Researcher: The target is a deazaflavin-dependent oxidoreductase (nitroreductase family) from Microlunatus.

Target sequence: MNTQMTQRLLVTEPDQIPVGGYGLRVLEVPGRRSGEPRRTPVGLLRLEDGYRLVCPDRTRDWPSNLIAAGHGSVLAGGRRDDYRTEELHGRPAAEAVSRYLAAVDAPWAVAAFGLPDHPTPEQVEPALDRMAVFALVPAQS

Starting minibinder: NEREEAEREIFRMMERLLRMYKRGDNVGPLKKELLRKVETVDVSEEFFKEVIEMFIEFGLDDDDDD

Predicted structure:
Amino acid sequence: MNTQMTQRLLVTEPDQIPVGGYGLRVLEVPGRRSGEPRRTPVGLLRLEDGYRLVCPDRTRDWPSNLIAAGHGSVLAGGRRDDYRTEELHGRPAAEAVSRYLAAVDAPWAVAAFGLPDHPTPEQVEPALDRMAVFALVPAQS
Amino acid sequence: NEREEAEREIFRMMERLLRMYKRGDNVGPLKKELLRKVETVDVSEEFFKEVIEMFIEFGLDDDDDD
């Protein structure tokens, strides 16, 4: 299922992501139980100080695996960028969700988060418990 | 043409999935049908990306490979 979508993204040259925008990428992270690399499509958000990953449901496999591993790789167009990840909470997480939804700007995205249209960080904050938000920190190389 | 008809059909399925999700209905069967349809018909690259974006947000990666 995700395999065909993942393959399309892996071989396609990705668009550049402007600040405040998002782009489709593949996340690769070790499975927390198996240790085997798992790949899934994600929307990568770019903010002024770096990238964010945002998930409306923290119980999904990829955010759970990322929390357990503390690192992952972003793949597209035959390229691999390695990151350490830091889970965000509170206002920084709420701001990331708000900026992500503005960048996607689609009714089905807002519906998936269970939030009003164009939510402010204050509107996001009470719902953060069910979400997962990460800052990506480039790995030392 | 045939591609346009397939894309219209898939788009209607996406709209139905969104309506069901908003109502709190079980969307699992429709998610599976939509994915299978996308895998079996020829759609434009731009349309395929739109489907990916919806799958990302609704967690249509529920394949239990782990």

Modeller: All structures and binding effects here are computed, not measured.

Researcher: How does predicted binding shift, if at all, with M54→F + D65→L?

Modeller: It hardly shifts, so the starting design remains the baseline. In binder helix 3, F54 rests against target W108 as methionine did. In the tail, D65 only grazed target R38, and leucine finds no steady partner.

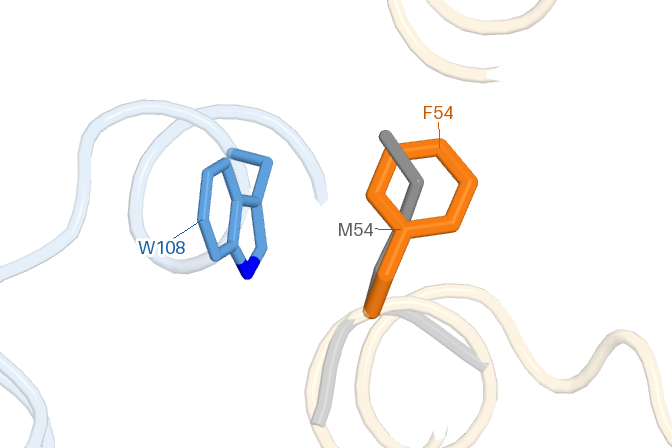
M54→F beside target W108, with the old side chain gray, the new one orange and target residues blue. In every panel, a dashed line is a polar contact in that particular model; only those that persist from model to model count as bonds in the text.

Researcher: Could D66→N weaken the interaction?

Modeller: Unlikely; predicted binding stays similar, and the baseline stands. The binder's last residue loses its charge and its salt bridge to target R38, merely brushing target R32, R33, D61 and N65. That bridge seems dispensable here.

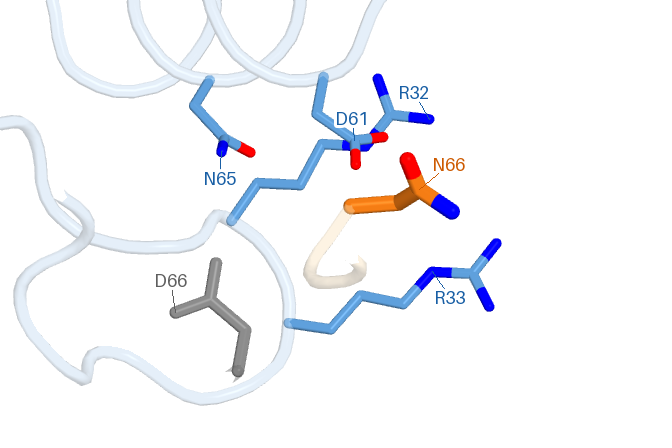
D66→N near target R32, R33, D61 and N65, with the old binder laid onto the new pose.

Researcher: Describe the change in predicted affinity from L18→I + E45→F.

Modeller: It holds steady, so neither is kept. In helix 1, I18 preserves the contact with target W108. In helix 3, F45 trades a salt bridge with target R8 for packing against R8 and T12, perhaps an even exchange.

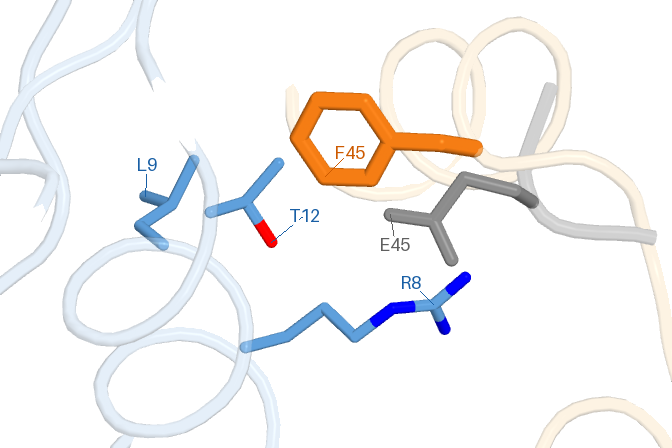
E45→F with target R8, L9 and T12.

Researcher: Is the target predicted to be held more firmly with R19→E + I52→V?

Modeller: Yes, much more firmly, and this becomes the baseline. Position 19 in helix 1 has no steady target contact either way. In helix 3, the smaller V52 keeps target M5 and L24 but loses L9, while binder L18 gains target P107. The binder may seat better, but these contacts neither explain so large a gain nor show which substitution matters.

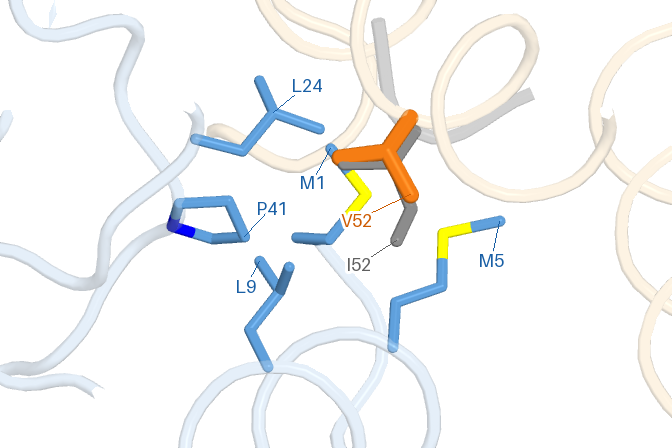
I52→V among target M1, M5, L9, L24 and P41.

Researcher: How does predicted binding shift with F58→Y + G59→Y?

Modeller: Sharply downward, so both are dropped. At the end of helix 3, Y58 still packs against target W108 and A112 and adds hydrogen bonds to their backbone. Y59 makes no steady contact, and binder M14 and L18 lose their hold on target W108. Replacing a flexible loop glycine, or accommodating the hydroxyl at 58, may displace helix 1.

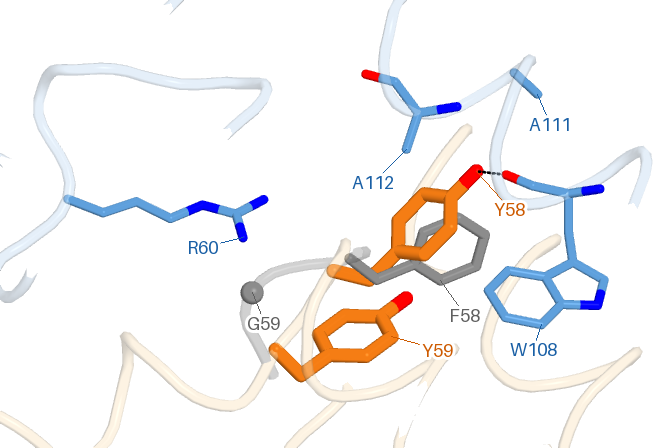
F58→Y + G59→Y with target R60, W108, A111 and A112.

Researcher: Could F58→I weaken the interaction?

Modeller: Unlikely; it is predicted to stay similar, leaving the baseline unchanged. Isoleucine gives up target A112 but keeps W108, suggesting that an aromatic ring is optional here.

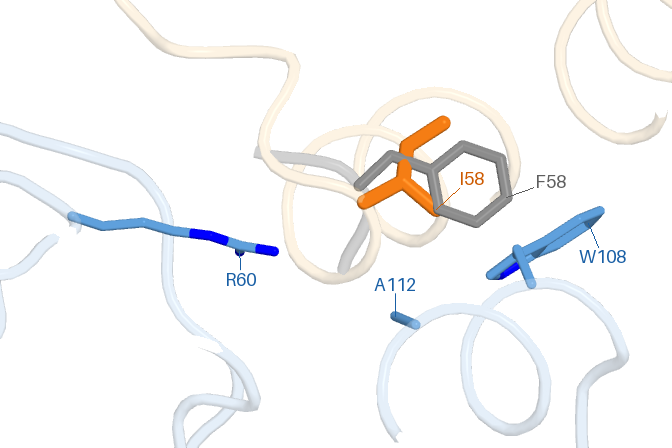
F58→I with target R60, W108 and A112.

Researcher: Describe what M54→F + D61→F does to predicted affinity.

Modeller: It stays level, and the baseline stands. F54 again meets target W108. In the tail, binder F61 swaps hydrogen bonds to target M1 and T40 for packing on M5 and P41. Helix 1 loses contacts with target P107, W108 and A112, possibly offsetting any benefit.

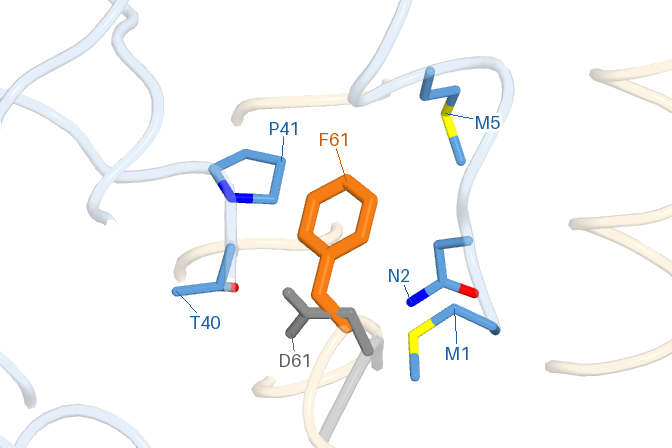
Binder D61→F with target M1, N2, M5, T40 and P41.

Researcher: Does E39→A + V43→L + M54→F + F58→I give a firmer predicted hold?

Modeller: Yes, firmer, making this the new baseline. In helix 2, A39 gives up a hydrogen bond to target N2 and most contact with Q4. Loop residue L43 gains a backbone hydrogen bond to target R8, and I58 gains one to R60. F54 and I58 both lie against target W108. Neither helped in earlier designs, so the gain may come from the other two or from the combination.

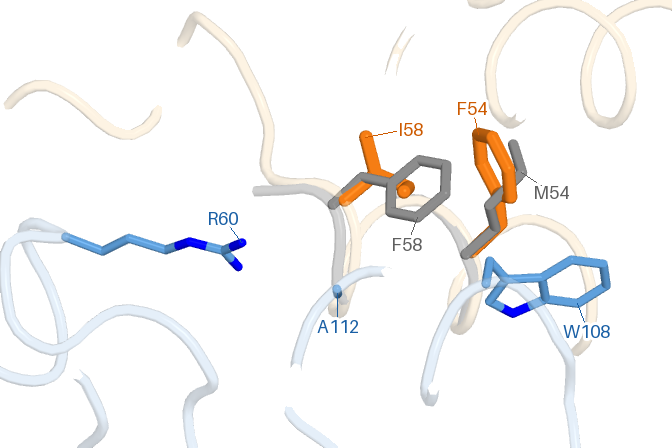
F58→I + M54→F with target R60, W108 and A112.

Researcher: How does predicted binding shift with E45→V + F48→L + L60→I + D63→Q?

Modeller: Steeply downward; none is kept. V45 loses the salt bridge to target R8 without the packing phenylalanine offered. In helix 3, L48 keeps target R8 but loses M5 and L9, and binder L43 loses its hydrogen bond. Tail residues I60 and Q63 touch target N2. A looser grip on the target's first helix is a plausible cause.

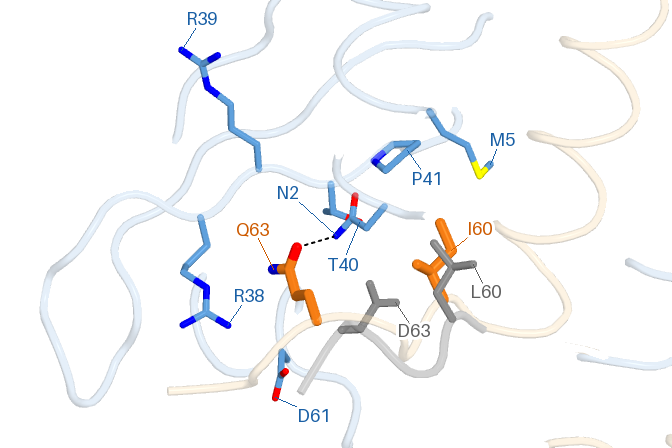
L60→I + D63→Q with target N2, M5, R38, R39, T40, P41 and D61.

Researcher: Could E50→I weaken the interaction?

Modeller: Unlikely; it is predicted to strengthen it, and it joins the baseline. This helix 3 position contacts target W108 before and after, but a hydrophobic side chain probably suits the indole ring better than a carboxylate. The tail also shifts: binder D66 hydrogen-bonds to target S34, and binder D64 leaves the like-charged target D61.

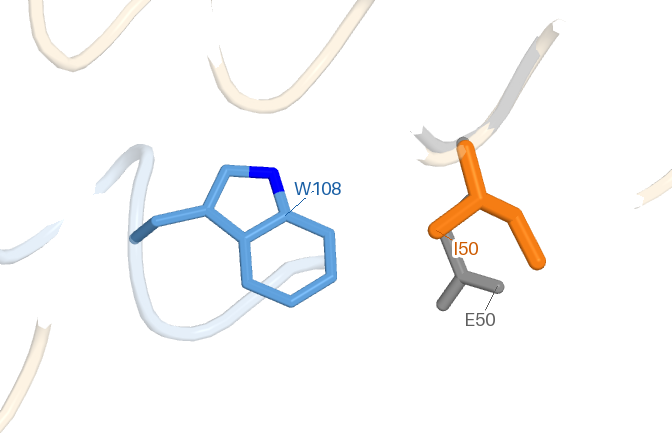
E50→I beside target W108.

Researcher: Describe the change in predicted affinity from L35→I + F48→Y.

Modeller: It falls a long way, so the baseline stays. In helix 2, I35 still touches target M1. Y48 retains target M5 and R8 but loses L9, and binder E53 loses target V104 and its hydrogen bond to W108. The hydroxyl may fit this hydrophobic patch poorly, though the branched I35 could also contribute.

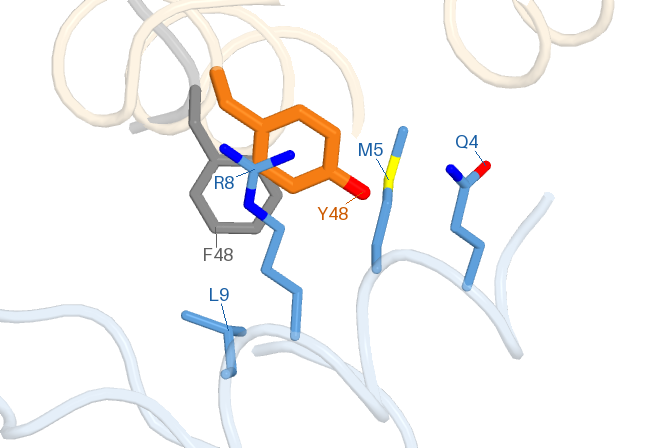
F48→Y with target Q4, M5, R8 and L9.

Researcher: Is the predicted hold firmer with K49→E + V52→W?

Modeller: No, far less firm, and both are dropped. In helix 3, reversing the charge at 49 removes a salt bridge to target D15. W52 reaches further, adding target L9 and P41, but binder F48 loses L9, and binder L43 and E53 lose hydrogen bonds. Its bulk may push the helix out of place.

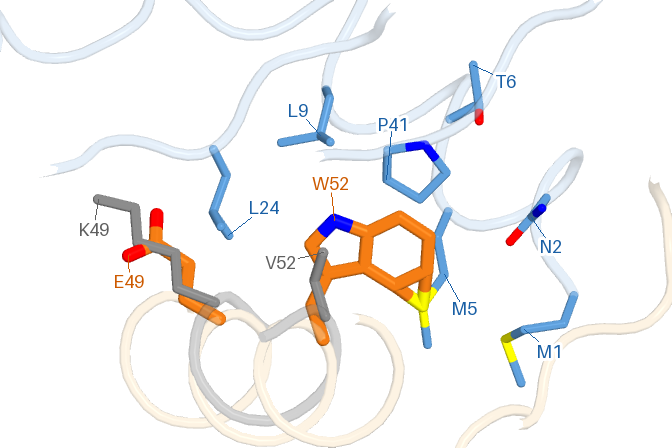
V52→W + K49→E with target M1, N2, M5, T6, L9, L24 and P41.

Researcher: How does predicted binding shift with E53→L?

Modeller: Barely at all, so the baseline keeps glutamate. Leucine loses the hydrogen bonds to target Y100 and W108 but still packs against Y22 and V104. Those bonds may only just repay the cost of removing water from a charged group.

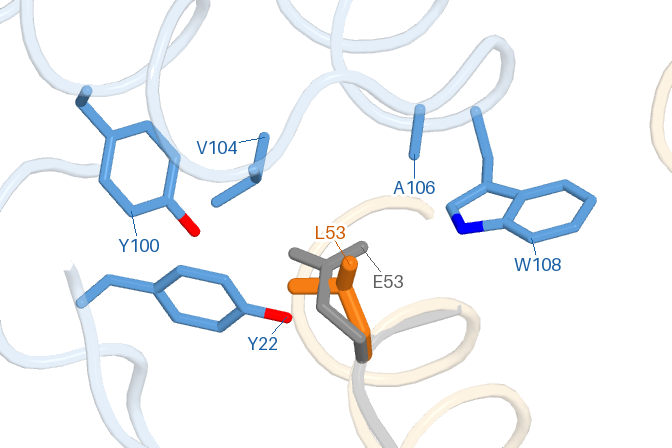
E53→L with target Y22, Y100, V104, A106 and W108.

Researcher: Could F54→D + F55→L + I56→E + D63→L weaken the interaction?

Modeller: Yes, predicted binding drops severely, and none is kept. The binder can no longer be placed reliably, so its new contacts are unknown. Previously, helix 3 set F54 against target W108, F55 against M5, and I56 against P41 and V42, while tail residue D63 contributed little contact. Two acids on that hydrophobic face are the likeliest problem.

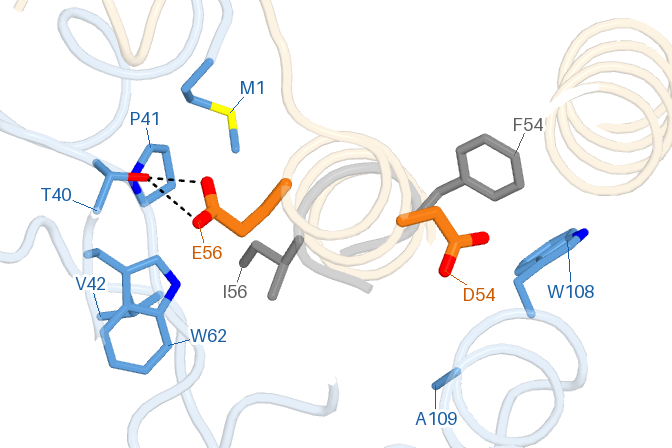
I56→E + F54→D with target M1, T40, P41, V42, W62, W108 and A109.

Researcher: Describe the change in predicted affinity from L35→I + F55→A + I58→V + L60→I.

Modeller: It falls heavily, and the baseline stands. I35 only skims target M1 and N2, and A55 offers less surface to M5. V58 loses target W108 and the hydrogen bond to R60, while I60 loses target N2 and P41. Thinner packing at several sites probably adds up.

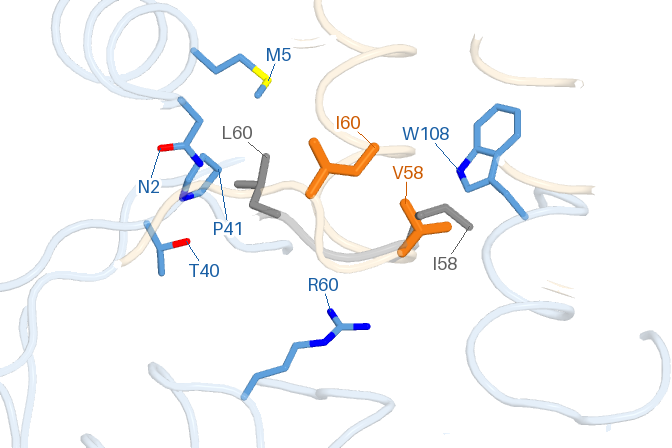
L60→I + I58→V with target N2, M5, T40, P41, R60 and W108.

Researcher: Does L18→M + F54→L give a firmer predicted hold?

Modeller: No, a weaker one, so both are dropped. Each still touches target W108, but M18 loses P107, and binder I58 slips off W108. The hydrophobic cluster around that ring may fit less snugly.

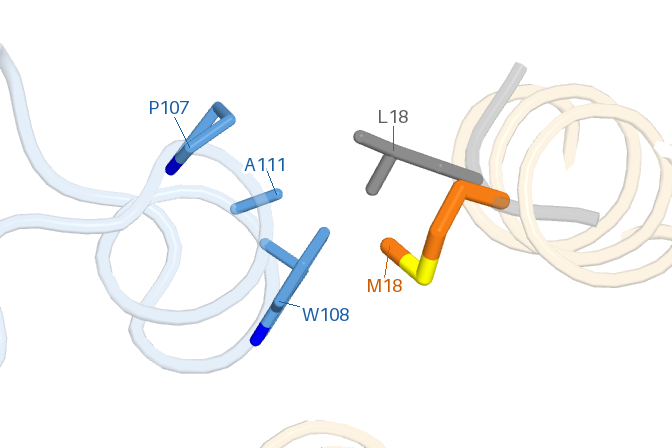
L18→M with target P107, W108 and A111.

Researcher: Which design is best overall?

Modeller: The one carrying R19→E + E39→A + V43→L + E50→I + I52→V + M54→F + F58→I. It is predicted to bind far better than the start, with a confidently modelled interface.

Final sequence: NEREEAEREIFRMMERLLEMYKRGDNVGPLKKELLRKVATVDLSEEFFKIVVEFFIEIGLDDDDDD

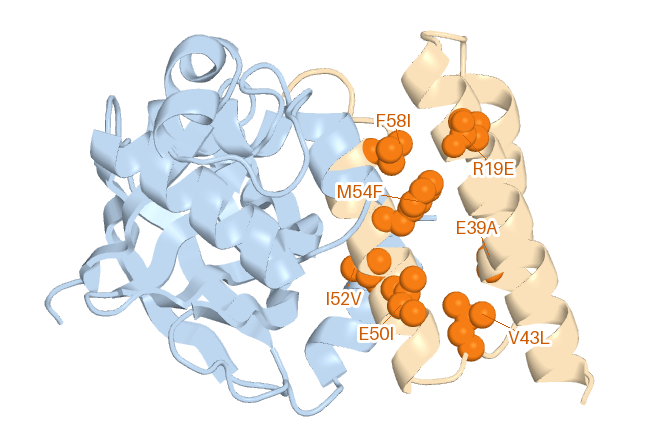
The final complex, with the target pale blue, the binder pale orange and side chains that differ from the start as orange spheres.

Researcher: What does this target want from a binder?

Modeller: The predictions favor hydrophobic side chains around target W108, from binder positions 11, 14, 18, 50, 54 and 58, with isoleucine preferred to glutamate at 50. Target M5, L9, L24, P41 and V42 form a second patch, served by binder F48, a compact V52, F55, I56 and L60. Binder K49 and E45 pair with target D15 and R8, and E57 hydrogen-bonds to target Y100 and R60. Binder positions 45, 53 and 66 tolerated uncharged replacements.

The predictions disfavor acids at 54 and 56 or at 49, tryptophan at 52, tyrosines at 58 and 59, replacing F48, and trimming 55 and 58. Each of these came with other substitutions, so individual blame remains uncertain.